# Nanobody mutations against a DUF306 protein

The target is a DUF306 domain-containing protein from the Bacteroidota/Chlorobiota group.

Target sequence: MKKVLLILIIAGLYACNSENPIEPEKKINYSGEYQTNYQEIQTVILYMYHDGKMSLTGTGNWNGLTFNFQGTVMDKHAILNFSLKKTSLGDLEGTIDGFFDDEGKLLAGGYMLRNEYNILQNAVSFKLVAKANTY

Starting nanobody, numbered sequentially: EVQLQASGGGLVQAGGSLRLSCAASRSISSLVTMGWYRQAPGKQRELVASISYLGFILYPDSVKGRFAISRDNAENTVYLQMNSLKPEDTAVYYCNTDDRSVREFWGQGTQVTVSS

In silico complex, binder last:
Amino acid sequence: MKKVLLILIIAGLYACNSENPIEPEKKINYSGEYQTNYQEIQTVILYMYHDGKMSLTGTGNWNGLTFNFQGTVMDKHAILNFSLKKTSLGDLEGTIDGFFDDEGKLLAGGYMLRNEYNILQNAVSFKLVAKANTY
Amino acid sequence: EVQLQASGGGLVQAGGSLRLSCAASRSISSLVTMGWYRQAPGKQRELVASISYLGFILYPDSVKGRFAISRDNAENTVYLQMNSLKPEDTAVYYCNTDDRSVREFWGQGTQVTVSS
Repeated sequence: MKKVLLILIIAGLYACNSENPIEPEKKINYSGEYQTNYQEIQTVILYMYHDGKMSLTGTGNWNGLTFNFQGTVMDKHAILNFSLKKTSLGDLEGTIDGFFDDEGKLLAGGYMLRNEYNILQNAVSFKLVAKANTY
Repeated sequence: EVQLQASGGGLVQAGGSLRLSCAASRSISSLVTMGWYRQAPGKQRELVASISYLGFILYPDSVKGRFAISRDNAENTVYLQMNSLKPEDTAVYYCNTDDRSVREFWGQGTQVTVSS
């Protein structure tokens, strides 16, 4: 503990003498539970896992239907893909497209659903709020 | 930063129409969402319409089929067309937006009054 603290203090003081301070880039981990901000209008929940790089995966719930999703995040821009099976409209393919805030507390954008004939069935804007950010 | 200017409010008889405008100080194609909210005296502010940068839209049931949100990228403006107005639509209407960091910005309100 003292050596680690002294190293940090010395590295801070020696930054004037060292031209290459090594400082890890702060990276936001987007893992968490996200749900709609307007519960009376729509119900979307995402249980998100972020590998700390570009991969987003997890499970979600859309109006009571459970699904798995996978996708990417780059520069706060998330694109997620998923399938809904056995809906009243048949099987649907979904895409979520949105942006995280700087702190990983919000995801704003929307989703679209297409049927097996690639016909658009729904295109909805959303703003999802992270719950219980306990990491 | 994003500045928003809402306009187009006024007094209208029930069954009438109004069109609200929300002009943005920068390109609306660079914003993630834009929306309209309203607040009646003694009530909480509520969502009226939202549109994403991809054109995806959300309406609450109370206005669905009567109100239409749209945007004009050339004018940097988002519109709310309000048809079949009812006295319960009387409120101050606010536009807002989220930028690509999901930072929220609000315009000043514009009063809509629907007389019976």

All structures and binding effects here are computed, not measured.

## CDR2 and CDR3 contacts

Binder F56 lies against target G110–M112 and A123–S125, and binder R100 against target F99. Is F56W/R100W predicted to bind better than the parent sequence, worse, or the same?

Result: Far worse. No reliable pose emerges. The bulky tryptophans may not fit, though neither is tested alone.

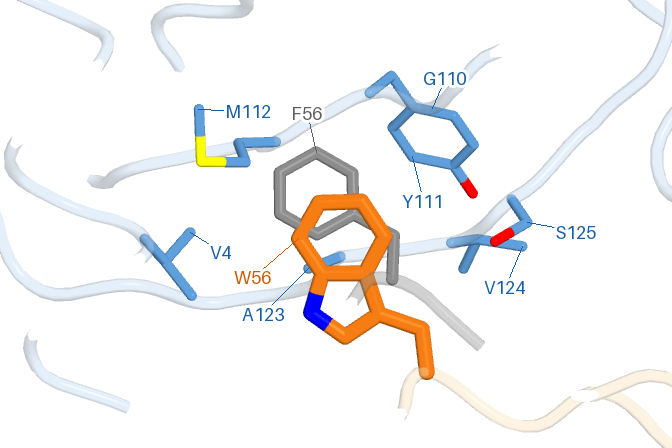
F56W near target G110–M112 and A123–S125, with the old side chain gray, the new orange and the target blue. Only one of the repeated predictions is pictured each time, with dashes for its possible hydrogen bonds; some don't hold up in repeat predictions, and the text doesn't count them.

Binder R100 touches target F99, while binder S101 hydrogen-bonds to target K76 and D102. Is R100A/S101D worth making?

Result: Probably not; predicted binding falls sharply. The pose is uncertain, but alanine may sacrifice packing, and aspartate may repel target D102.

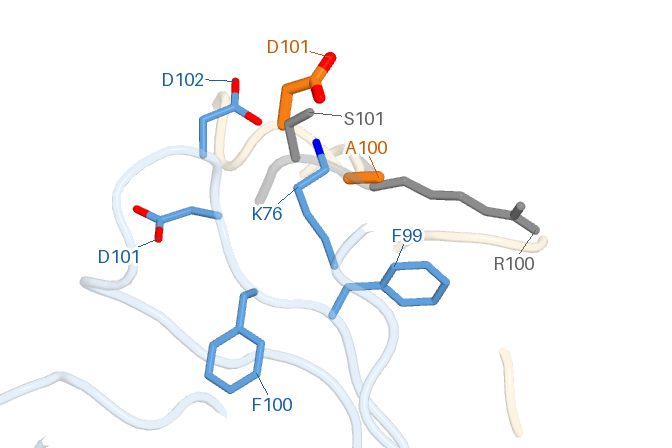
R100A/S101D overlaid on the parent pose, near target K76, F99 and D102.

Binder F56 spans target G110–M112 and A123–S125. Is the F56G mutant predicted to bind more strongly?

Result: Yes, and it becomes the parent sequence. Glycine only grazes target A123–S125. Binder S52 now meets target S125, while binder S50 loses its backbone hydrogen bond there. Removing the ring may let the loop settle more comfortably.

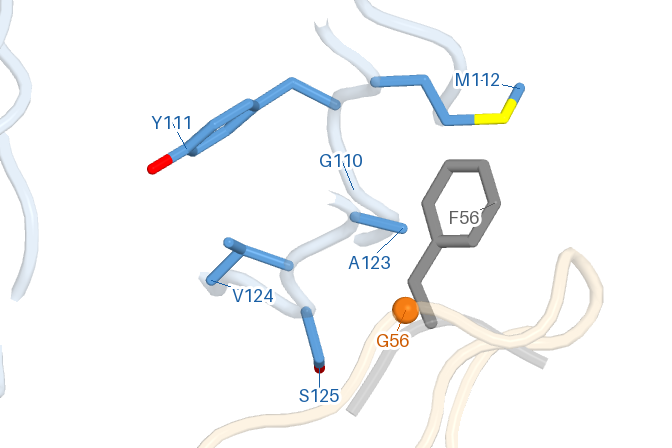
F56G beside target G110–M112 and A123–S125.

## Hydrophobic contacts in CDR1 and CDR2

Binder V32 rests on target F99 and A108. What does V32F do to the strength of the complex?

Result: It is predicted to weaken it greatly. No dependable pose is found, perhaps because a ring overfills the space valine occupies.

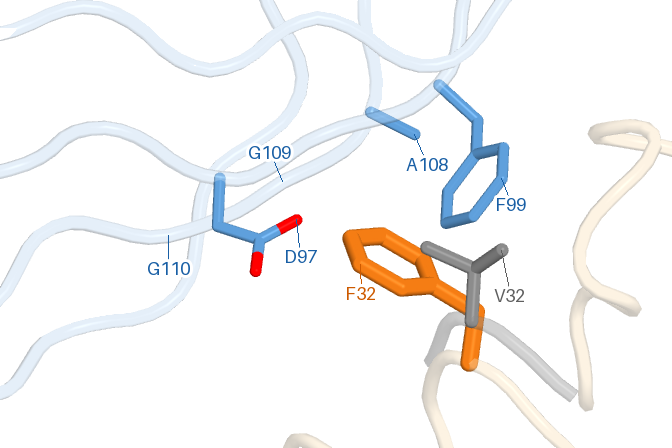
V32F near target F99 and A108.

Binder L58 contacts target Y38, I41, Q42 and V124. Is L58F better, worse or the same for predicted binding?

Result: Worse. The ring keeps only I41 and V124. Binder Y37 loses its hydrogen bond to target Y38, and binder P60 leaves target I41, suggesting that the ring displaces the neighboring framework.

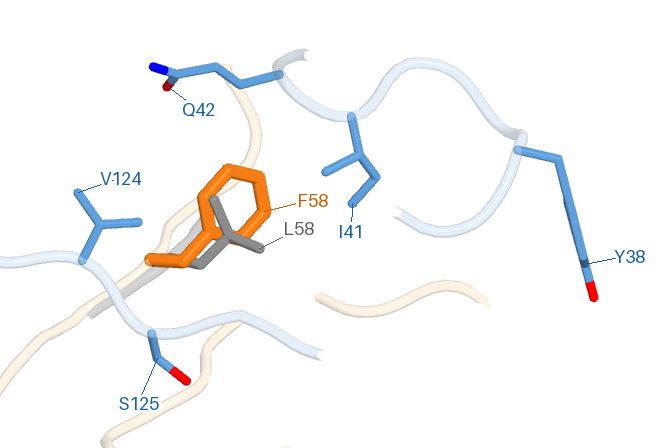
L58F among target Y38, I41, Q42 and V124.

## The CDR3 salt bridges and CDR2

Binder D98 forms a salt bridge with target K127. Is D98L worthwhile?

Result: Probably not; a large drop in binding is predicted. Leucine still touches the lysine but cannot pair with its charge, which likely explains the loss.

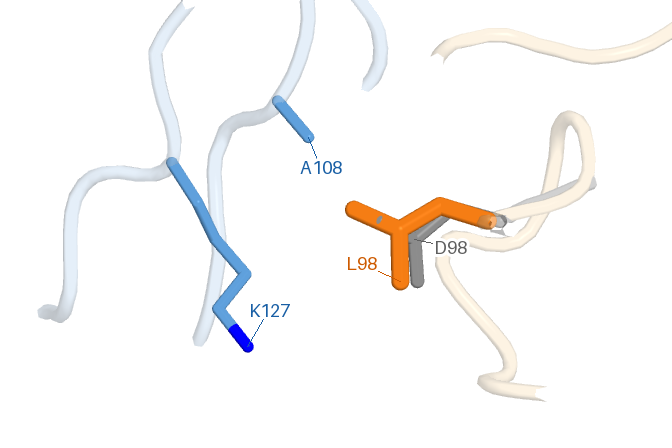
D98L beside target A108 and K127.

Binder G56 skims target A123–S125, and binder D98 pairs with target K127. Is G56F/D98E predicted to bind more strongly?

Result: No, it appears much weaker. The ring regains most of its contacts and glutamate keeps the salt bridge, but binder S52 leaves target S125 and binder I57 loses its backbone hydrogen bond to target A123. Undoing F56G probably contributes; glutamate's share is unclear.

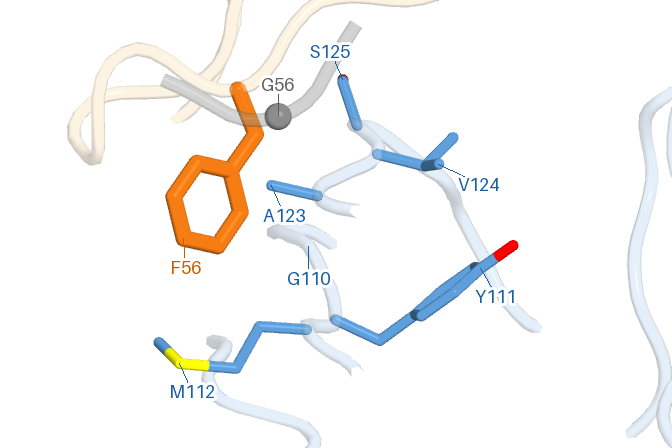
G56F near target G110–M112 and A123–S125.

Binder Y53 hydrogen-bonds to target H77 and D97 and leans on target F99; binder E104 pairs with target K127. What does Y53N/E104A do to the complex?

Result: It weakens it severely in the prediction. No convincing pose remains. Asparagine may be too short, and alanine cannot form a salt bridge.

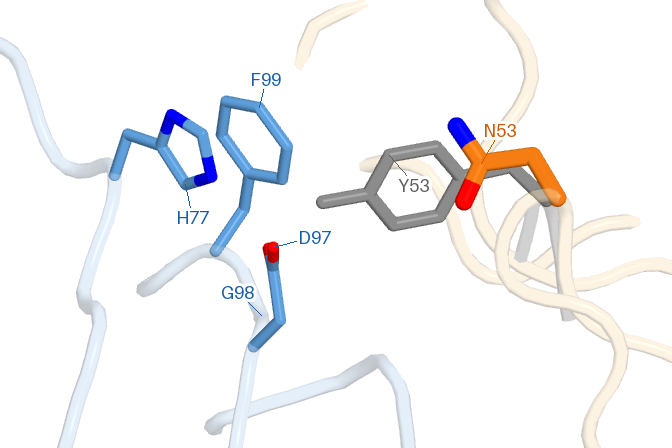
Y53N overlaid on the parent pose, near target H77, D97 and F99.

Binder S52 touches target S125, and binder Y59 brushes target I41. Is S52I/Y59L predicted to be better, worse or the same?

Result: Far worse. Isoleucine reaches target G110 and M112, while leucine makes no lasting contact. Neighboring CDR2 residues gain contacts, but binder Y37 and L47 lose interactions with target Y38, and binder Y53 loses its hydrogen bond to target H77. The binder may have shifted unfavorably.

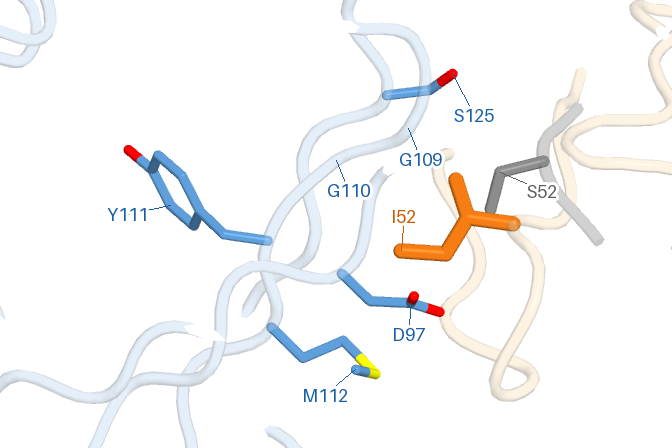
S52I near target G110, M112 and S125.

## Hydrophobic packing in CDR3

Binder V102 nestles among target F99, F100, D101, L106 and A108, while binder E104 pairs with target K127. Is V102R/E104L worth making?

Result: Probably not; predicted binding drops steeply. The mutant cannot be placed reliably. Putting a charge in a largely hydrophobic site and removing a salt bridge could both hurt.

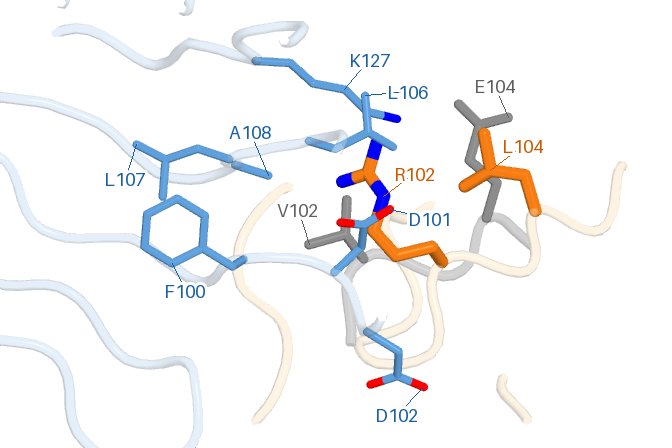
V102R/E104L overlaid on the parent pose, near target L106, A108 and K127.

## Hydrogen bonds from CDR2 and CDR3

Binder S50 hydrogen-bonds to target S125. Is S50H predicted to bind more strongly?

Result: No, it appears weaker. Histidine keeps that bond and adds packing and a backbone hydrogen bond to S125, so the contacts do not explain the decline.

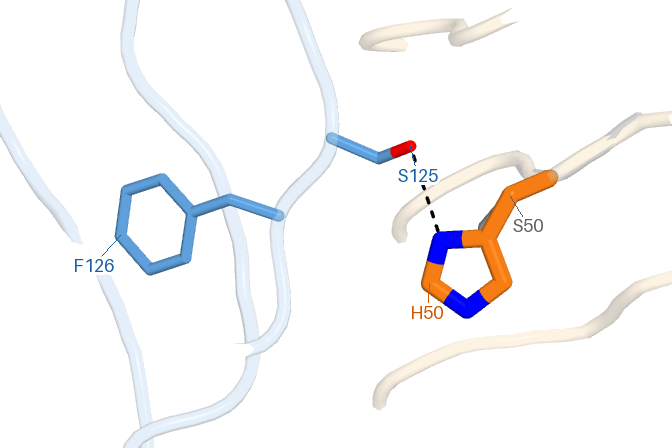
S50H beside target S125 and F126.

Binder S50 bonds to target S125, and binder Y53 engages target H77, D97 and F99. What does S50T/Y53N do to the complex?

Result: It is predicted to weaken it. Threonine preserves the S125 bond, but asparagine loses both of tyrosine's hydrogen-bond partners and scarcely reaches F99. That loss is a plausible cause, though the mutations are not separated.

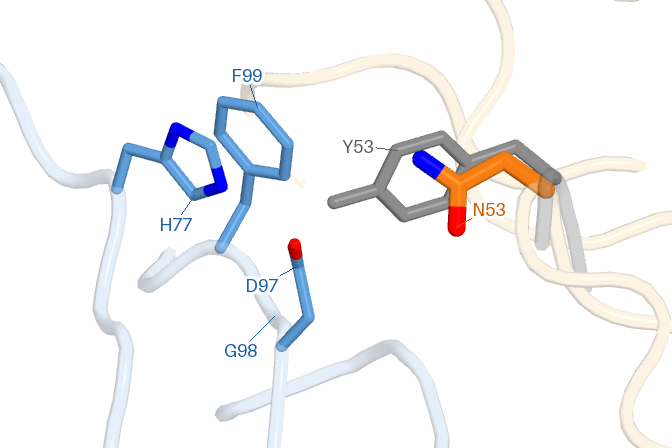
Y53N near target H77, D97 and F99.

Binder Y53 contacts target H77, D97 and F99, and binder S101 hydrogen-bonds to target K76. Is Y53L/S101N better, worse or the same for predicted binding?

Result: Far worse. Asparagine retains the K76 bond, while leucine finds no stable contact. This again suggests a need for tyrosine's reach and hydroxyl, without clearing S101N.

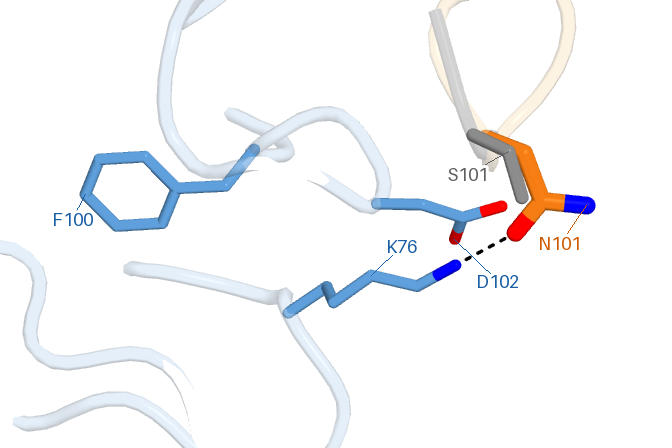
S101N near target K76 and D102.

## Packing around target D97 and F99

Binder L54 touches target D97, and binder S101 bonds to target K76. Is L54F/S101H worthwhile?

Result: Probably, yes. A gain in binding is predicted, and both mutations join F56G in the parent sequence. Phenylalanine keeps D97 and extends across target G109–M112, where glycines may leave room for a flat ring. Histidine trades K76 for hydrogen bonding and packing with target D102. Binder S50 regains its backbone bond to target S125, and binder Y53 adds packing against target D97. Either mutation, or both, could be responsible.

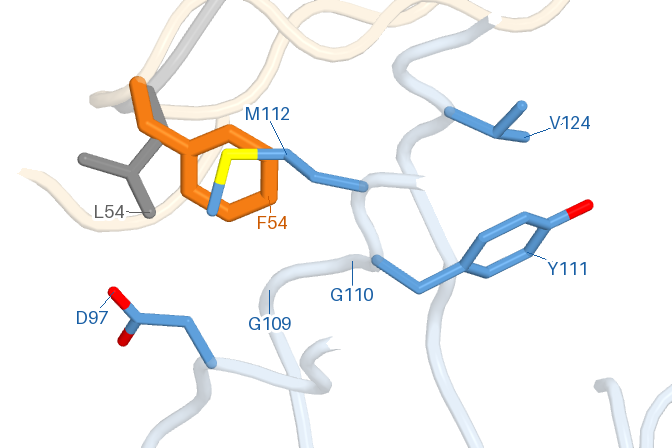
L54F beside target D97 and G109–M112.

Binder F54 covers target D97 and G109–M112, and binder D98 pairs with target K127. Is F54L/D98L predicted to bind more strongly?

Result: No, it appears far weaker. Binder L54 reaches only target D97 and M112, binder L98 touches target K127 without a salt bridge, and binder S50, Y53 and L58 also shed contacts. D98L is damaging alone, so the ring's contribution remains uncertain.

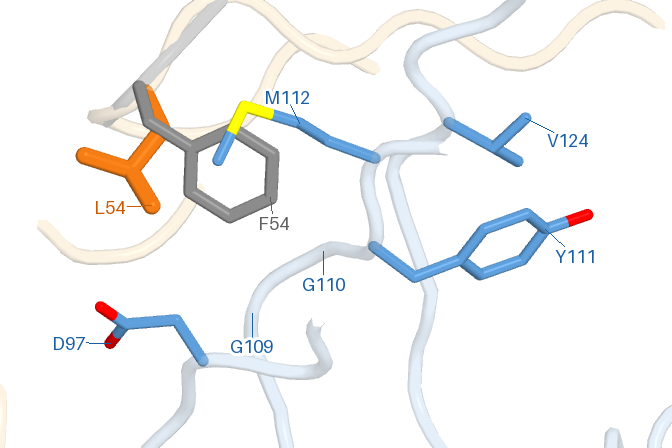
F54L beside target D97 and G109–M112.

Binder V102 sits among target F99, F100, D101, L106 and A108. What does V102F do to the strength of the complex?

Result: It is predicted to weaken it greatly. The ring touches the same residues, but binder E104 loses its salt bridge to target K127. Binder L47 and S52 gain contacts with target I41 and G109, respectively, suggesting that the added bulk shifts the interface.

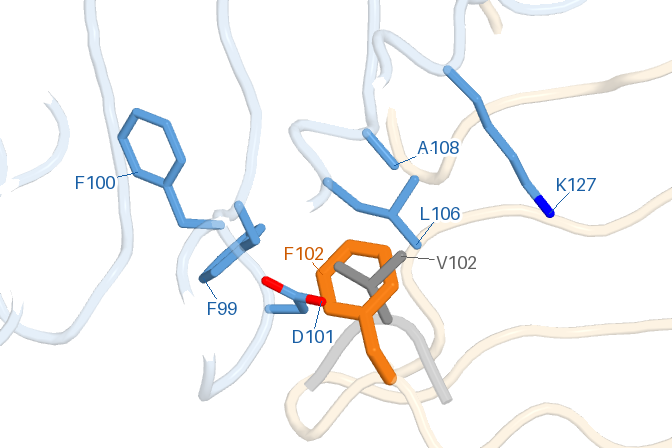
V102F among target F99, L106, A108 and K127.

## The whole interface

The best design carries L54F/F56G/S101H and is predicted to bind far better than the starting nanobody.

Final sequence: EVQLQASGGGLVQAGGSLRLSCAASRSISSLVTMGWYRQAPGKQRELVASISYFGGILYPDSVKGRFAISRDNAENTVYLQMNSLKPEDTAVYYCNTDDRHVREFWGQGTQVTVSS

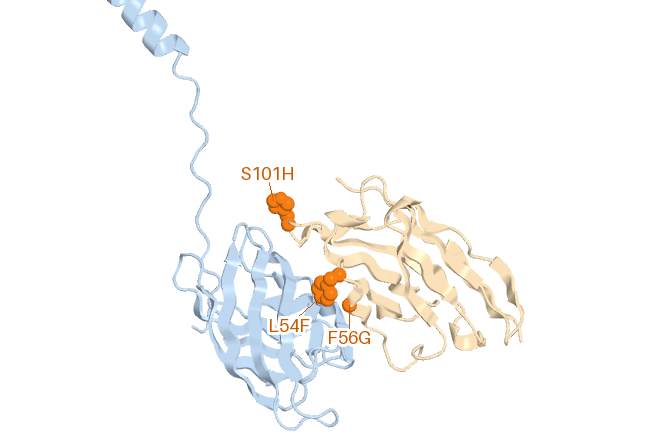
The final complex, with the target pale blue, the binder pale orange and the changed side chains of L54F/F56G/S101H as orange spheres.

The predictions favor acidic binder residues D98 and E104 beside target K127, with the clearest evidence for D98. They also favor modest aliphatic side chains: binder V32 and V102 against target F99 and A108, and binder L58 against target I41. Phenylalanine is best avoided at all three positions.

In the binder's CDR2, they prefer serine over histidine at 50 and glycine over phenylalanine at 56. Paired mutations suggest keeping binder Y53 for target H77 and D97, and combining binder F54 over target G109–M112 with binder H101 beside target D102. Extra contacts alone do not ensure stronger predicted binding, especially when added bulk disturbs existing hydrogen bonds or salt bridges.